# Reshaping a minibinder against a nucleoside-triphosphate phosphatase

Our target was a nucleoside-triphosphate phosphatase from Peptostreptococcaceae: MKNIFIAGDVRIGKSTVIKKTLDLLKYNYENNFKIGGYKCCRNIIIEKHLTKYEFFLVSLRDLSSYKIIENKIINNIDNVEIFTQNFNLYSEKLNNDMKNCQLIILDEIGCAESNSYEFIDSLNKVFDSDKPVLGVLKKKNCSLINDIKKRDDLLLFEVDENNRDFIYKDIYKIILDIL

We started from this 63-residue minibinder: MTDLSDLSVSELLEVFRRARAELMEKFGPNDPQFWQASFALVQTFFDLFDALEEADDPRPRDF

This is the structural model for those sequences.
């Protein structure tokens, strides 16, 4: 019960829950606490005839970035490209983080990575390791997300308007008991 | 003086990478101060990018 995941509606504050958990952890660790894993970051470019969304995995340990998804919107029509190879290139960072970091952040896991087999293999190795995981699961149905939810070592927290300001305290206590 | 709100995501990432590189050069990976400062850099990274996403168009990633 070291694979801690949160789920919740769009804009409920899932990344804020992670950030507040990290804030509490910092007060309890002075040095050599290494944060691994990634945060997905979104960039929006608005041009005269085009709105473009770019999505990146950003490694938390070294801040390298990997463009994973691009959506070009022309006349309200989505043109989505998924960069499967870049998920797989990132997976080497995750393998190293599993060996070298105390906490692995996975913000966010969705379905776009479903064909990125090296990345999925690295995720499963992280879940099977002794390293605590704090992640976000997108509310979507695909085999990747469903398989993660079926794990018997998973704790899943649903974030809503009633608990979003407090739930990070419970998550923090669980992580402290594992560290 | 550069206002961070005027930077693209790529420009902001470069600012963060330069900050990390300076910390690495100053302290090295075996100095506790490097990891303490790196943790603080991650905290700031989350704060800034959460604020930027909240201000942006709320179209979800649905893929």
């Amino acid at each position: 019960m070291k694979n801690i995941f949160i789920a919740g509606d769009v804009r409920i504050g899932k990344s804020t829950v992670i950030k507040k958990t990290l804030d509490l952890l910092k007060y309890n660790y002075e040095n050599n606490f290494k944060i691994g894993g990634y945060k997905c970051c979104r960039n929006i470019i608005i041009e005269k005839h085009l709105t473009k969304y770019e999505f990146f995995l950003v490694s938390l340990r070294d801040l390298s970035s990997y463009k994973i998804i691009e959506n070009k919107i022309i006349n309200n029509i989505d043109n989505v490209e998924i960069f499967t190879q870049n998920f797989n290139l990132y997976s080497e960072k995750l393998n190293n983080d599993m060996k070298n970091c105390q906490l692995i952040i996975l913000d966010e896991i969705g379905c776009a990575e479903s064909n990125s087999y090296e990345f999925i293999d690295s995720l499963n190795k992280v879940f099977d390791s002794d390293k605590p995981v704090l992640g976000v699961l997108k509310k979507k149905n695909c085999s990747l997300i469903n398989d993660i939810k079926k794990r018997d070592d998973l704790l899943l927290f649903e974030v809503d308007e009633n608990n979003r300001d407090f739930i990070y305290k419970d998550i923090y206590k669980i992580i402290l008991d594992i560290l | 003086m550069t206002d961070l709100s005027d930077l693209s995501v790529s420009e902001l990432l470069e600012v963060f990478r330069r900050a990390r590189a300076e910390l690495m050069e100053k302290f090295g990976p075996n100095d506790p101060q490097f990891w303490q400062a790196s943790f603080a850099l991650v905290q700031t990274f989350f704060d800034l990018f959460d604020a930027l996403e909240e201000a942006d168009d709320p179209r979800p990633r649905d893929f």

The site spanned a target helix carrying K19, L22 and K26, a loop with F33 and I35, and strands bearing K39, C41 and L63. The binder laid its second helix across this surface, with its first helix alongside and its tail reaching further out. Every structure and binding outcome here was computed, and none should be taken as a laboratory finding.

Each candidate was compared with its parent, the best design up to that point.

## R59L

We began with R59L in the binder's tail, which was predicted to be neutral. The arginine had only grazed target Y53, while leucine settled against target F55 and I69. Binder F63, however, lost its hold on those same residues, so one hydrophobic contact may simply have replaced another. The starting design remained the parent.

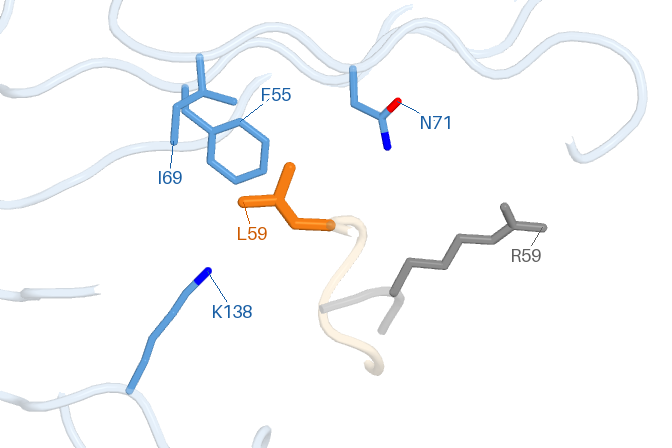
R59L near target F55, I69, N71 and K138, with the old binder overlaid on the new pose, the old side chain gray, the new one orange and target residues blue. Here and below, any dashes link polar atoms that lie close in one sampled model; the text counts only contacts that most of the models share.

## F39W

With F39W, in the second helix, the candidate ranked lower. Phenylalanine had nestled among target L22, L25, K26, F33 and I35, whereas tryptophan kept only L22 and I35. The larger ring apparently fitted this mostly nonpolar patch less well, and we left it behind.

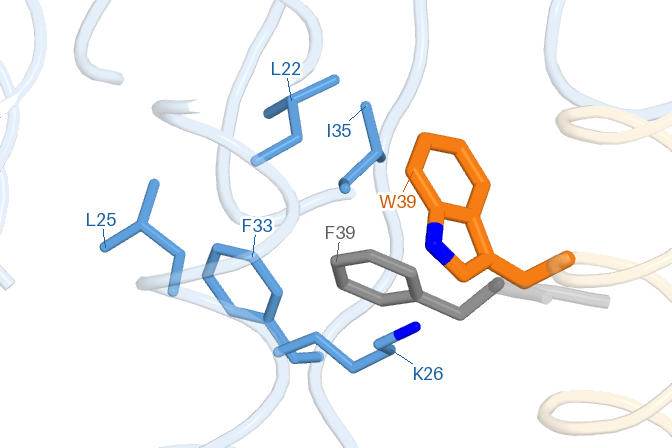
F39W with target L22, L25, K26, F33 and I35.

## D50R

Reversing a charge further along that helix, D50R left predicted binding about where it was. Aspartate had formed a salt bridge with target K39 and a hydrogen bond to the backbone of target T16. Arginine merely rested against target S15 and T16. Binder E53 took over the bridge to K39, which may have cushioned the loss. The parent stayed.

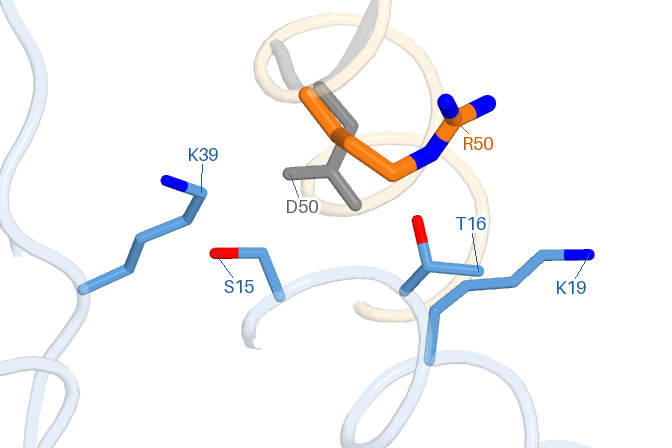
D50R with target S15, T16, K19 and K39.

## F63H

F63H, at the binder's last residue, made a better predicted binder. Phenylalanine had lain against target F55, I69, N71 and V80, yet histidine found no lasting partner. Elsewhere, binder L13 gained contact with target F56, and binder F16 and F45 with target L63. Perhaps releasing the tail let the helices seat better, though the contacts alone cannot establish that. This candidate became the parent.

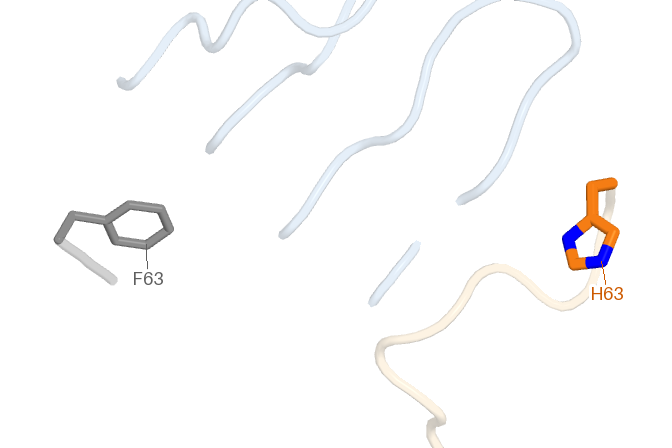
F63H, with the old binder overlaid on the new pose and no target residue near enough to draw.

## P60K

Also in the tail, P60K was predicted to be deleterious. Neither proline nor lysine touched the target consistently, although binder D50 lost a hydrogen bond to target S15. The local contacts did not explain the result, and we kept proline.

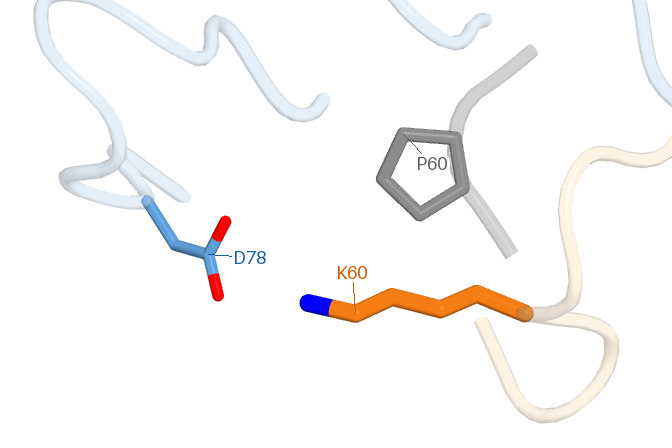
P60K with target D78.

## Q36R and F39Y

Together, Q36R and F39Y made a candidate far less likely to bind, by the model. Binder position 36 stayed at the fringe, with arginine just brushing target E30. Tyrosine at 39 retained target K26 and F33 but lost L22 and I35, and binder F16 and L41 came away from target L63. Hydrophobic packing had thinned, but this comparison could not divide the blame. Neither substitution was kept.

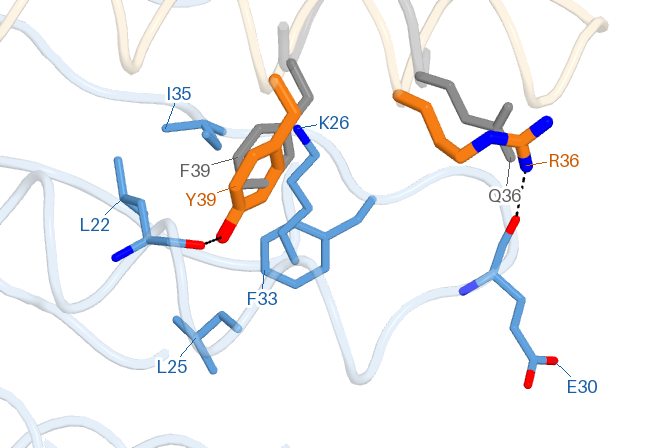
Q36R and F39Y with target L22, K26, E30, F33 and I35.

## F39Y

On its own, F39Y was predicted to impair binding, though less severely than the pair. Tyrosine preserved the ring's packing and added hydrogen bonds to the backbone of target L22 and K26, while binder D50 lost its bond to target S15. Burying a hydroxyl means stripping away its water, and the new bonds may not have repaid that cost. Phenylalanine stayed.

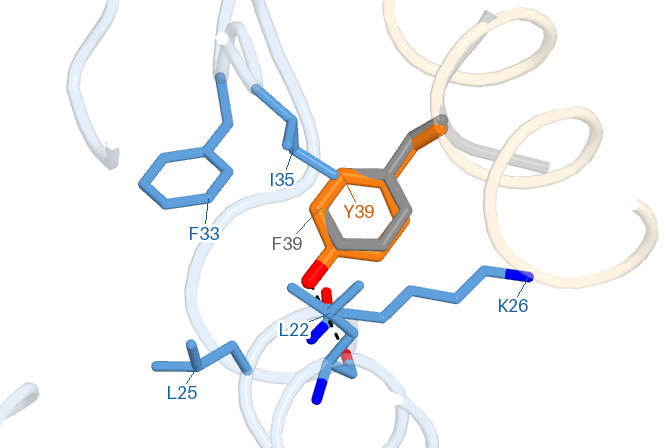
F39Y with target L22, L25, K26, F33 and I35.

## R20N and Q43L

The candidate carrying R20N and Q43L ranked higher. In the first helix, asparagine kept contact with target D62 but gave up arginine's hydrogen bond to the target R61 backbone. In the second, glutamine had hydrogen-bonded to target D23 and K26, whereas leucine packed against target K19, L22 and K26. Binder F39 also regained target L25.

Lysine has a long hydrocarbon stem beneath its charge, so a surface flanked by lysines can suit leucine. That was a plausible source of the gain, but neither substitution was tested alone. Both went into the new parent.

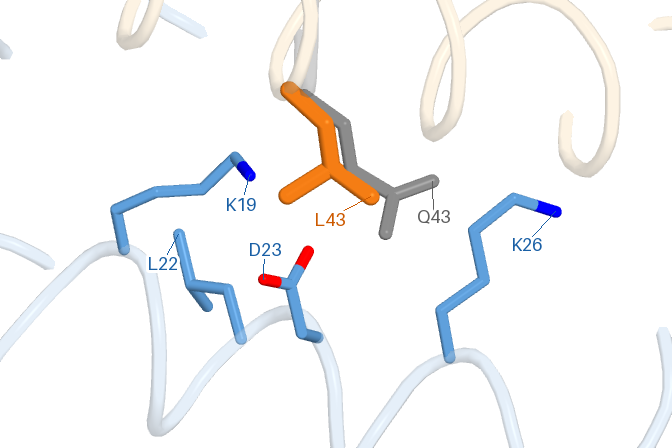
Q43L with target K19, L22, D23 and K26.

## E53D

Shortening an acid near the end of the second helix, E53D made no appreciable difference to the ranking. Glutamate had lain against target R42 and made hydrogen bonds involving the backbones. Aspartate formed a salt bridge with that arginine instead. The two arrangements seemed comparable, and the parent was retained.

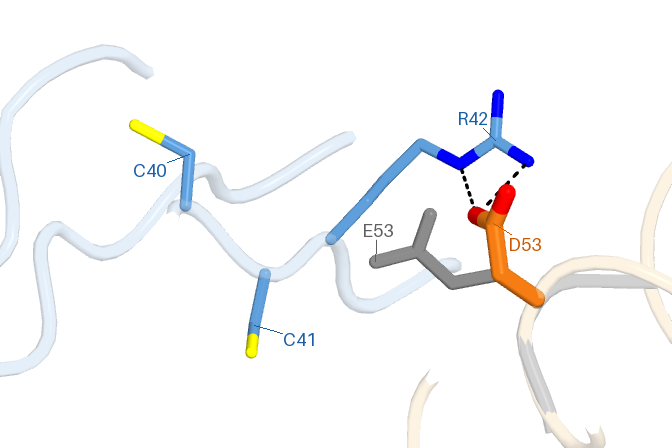
E53D with target C40, C41 and R42.

## F46Y

F46Y proved neutral in the predictions. Both rings sat among target I18, K19, L22, K39 and L60, and tyrosine added a hydrogen bond to target D107. This pocket apparently had room and a partner for a hydroxyl, but offered no net reward, so we continued with phenylalanine.

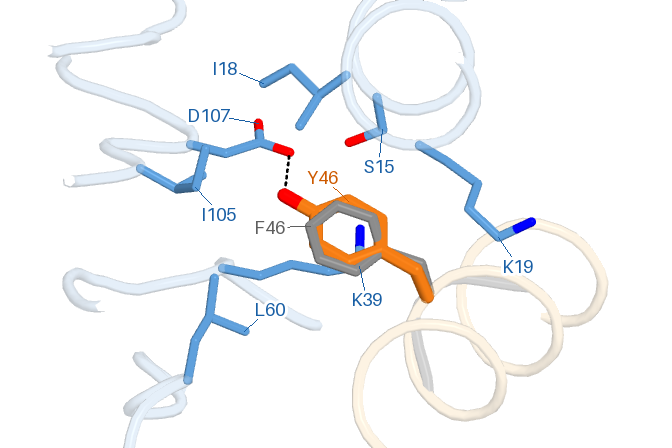
F46Y with target I18, K19, K39, L60 and D107.

## S38Q and L43Y

Combining S38Q with L43Y gave a much poorer predicted binder. Glutamine hydrogen-bonded to the backbone of target R61, a residue serine had scarcely reached. Tyrosine lay against target K19 and D23, abandoning leucine's contacts with L22 and K26. Binder F39, V42 and F46 also lost hydrophobic contacts. The bulky ring may have unsettled the helix's fit, although S38Q could have contributed. We dropped both.

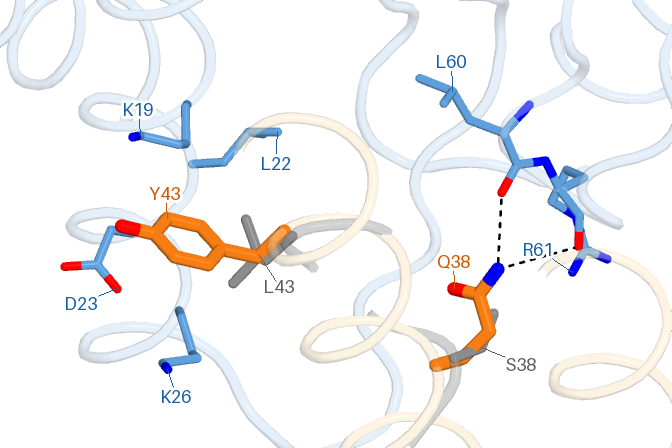
S38Q and L43Y with target K19, L22, D23, K26, L60 and R61.

## Q36R

Taken alone, Q36R ranked level with the parent and was not adopted. Arginine preserved glutamine's hydrogen bond to target N31, while the backbone bond to target K26 disappeared. Arginine thus looked tolerable at this edge, though the parent had changed since its pairing with F39Y.

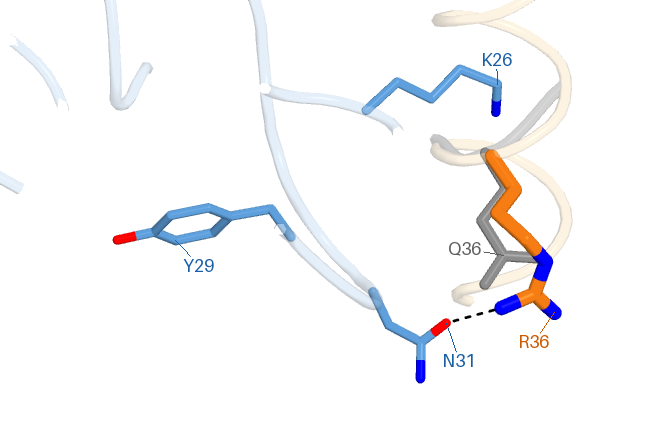
Q36R with target K26, Y29 and N31.

## V9A and L43E

V9A with L43E was predicted to impair binding severely. In the first helix, alanine still touched target N43 and added a backbone hydrogen bond to it. Glutamate at binder position 43 formed a salt bridge with target K26, but lost target L22 and brought its charge close to target D23. Repulsion and poorer packing could have outweighed the bridge, although the effect of V9A was not separated. The parent stood.

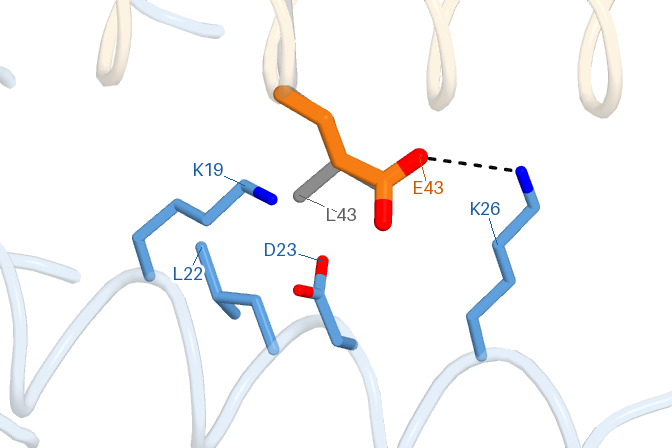
L43E with target K19, L22, D23 and K26.

## F39Y and R59P

Paired with R59P, F39Y gave a candidate about as likely to bind as the parent, by the model. Tyrosine hydrogen-bonded to the backbone of target L22 and lost contact with L25. Proline had no steady partner, but removed a positive charge from beside target R42. That relief might have offset a cost from tyrosine, or this parent may have accommodated the hydroxyl better. Neither substitution was carried forward.

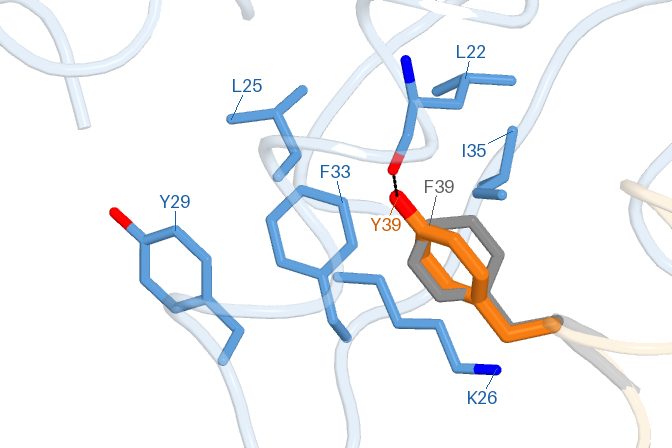
F39Y with target L22, L25, K26, F33 and I35.

## L41Y

L41Y, in the second helix, ranked far lower. Leucine had packed against target L63, which tyrosine hardly reached, and binder D50 again lost its bond to target S15. A long, flat ring probably could not reproduce the fit of a compact branched side chain. We kept leucine.

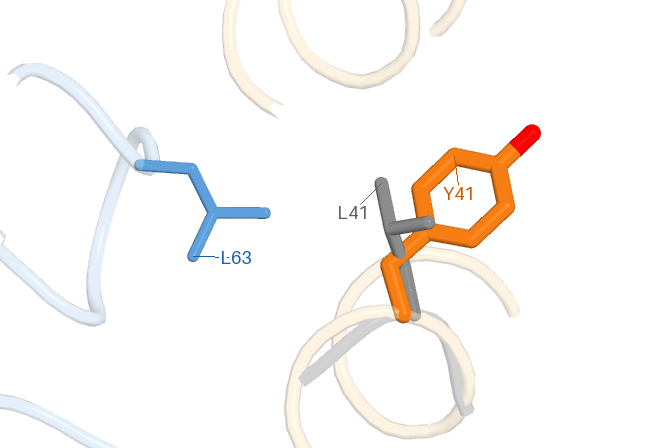
L41Y with target L63.

## V42F and E53D

The pair V42F and E53D was predicted to be strongly deleterious. Valine had touched target L60, and phenylalanine extended to target L22 and I35 as well. Meanwhile, binder L13, N20 and F39 lost contact with target F56, D62 and L25, respectively. Aspartate again formed a salt bridge with target R42.

Since E53D alone had been neutral on this parent, V42F was the likelier cause. Its ring may have crowded the space beside binder F39. Neither substitution was retained.

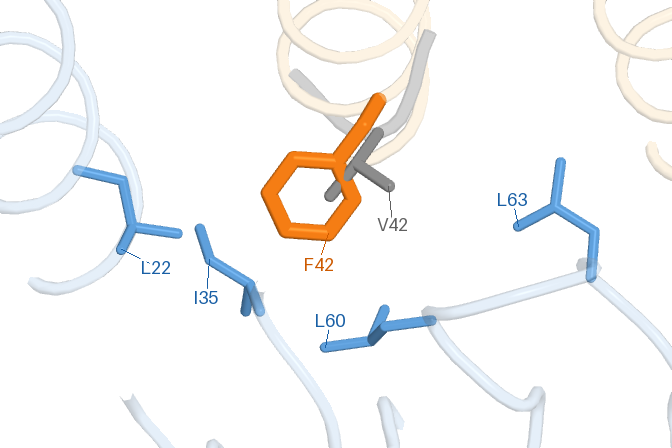
V42F with target L22, I35, L60 and L63.

## The final design and what the target wanted

The best design overall carried F63H, R20N and Q43L. It ranked far higher than the start, and its interface was predicted with confidence.

Its sequence was: MTDLSDLSVSELLEVFRRANAELMEKFGPNDPQFWQASFALVLTFFDLFDALEEADDPRPRDH

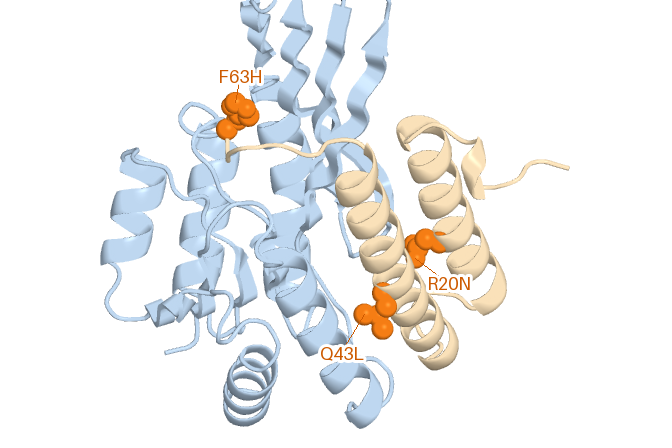
The final complex, with the target pale blue, the binder pale orange and the side chains that differ from the start as orange spheres.

The predictions favored a closely fitted hydrophobic face on the binder's second helix. Phenylalanine suited position 39, against target L22, L25, F33 and I35, where tryptophan ranked lower and tyrosine never brought a gain. Position 46 accepted phenylalanine or tyrosine, while binder F45 and F49, never varied, covered target C41.

Between the rings, the model preferred compact aliphatic side chains: binder L41 against target L63, V42 against target L60, and L43 between target K19 and K26. The evidence at 42 and 43 came from paired substitutions, but every candidate with an aromatic at 41, 42 or 43, or an acid at 43, ranked far lower.

Around this core, binder D47 and D50 paired with target K19 and K39, and the first helix rested on target F56, D62 and L63. Positions 36, 50 and 53 tolerated the polar replacements tried. In the tail, the predictions favored histidine over phenylalanine at 63 and proline over lysine at 60, although neither preferred residue held the target steadily. Overall, they favored preserving the fit of the core and avoiding extra bulk or charge there, even when it offered a new hydrogen bond or salt bridge.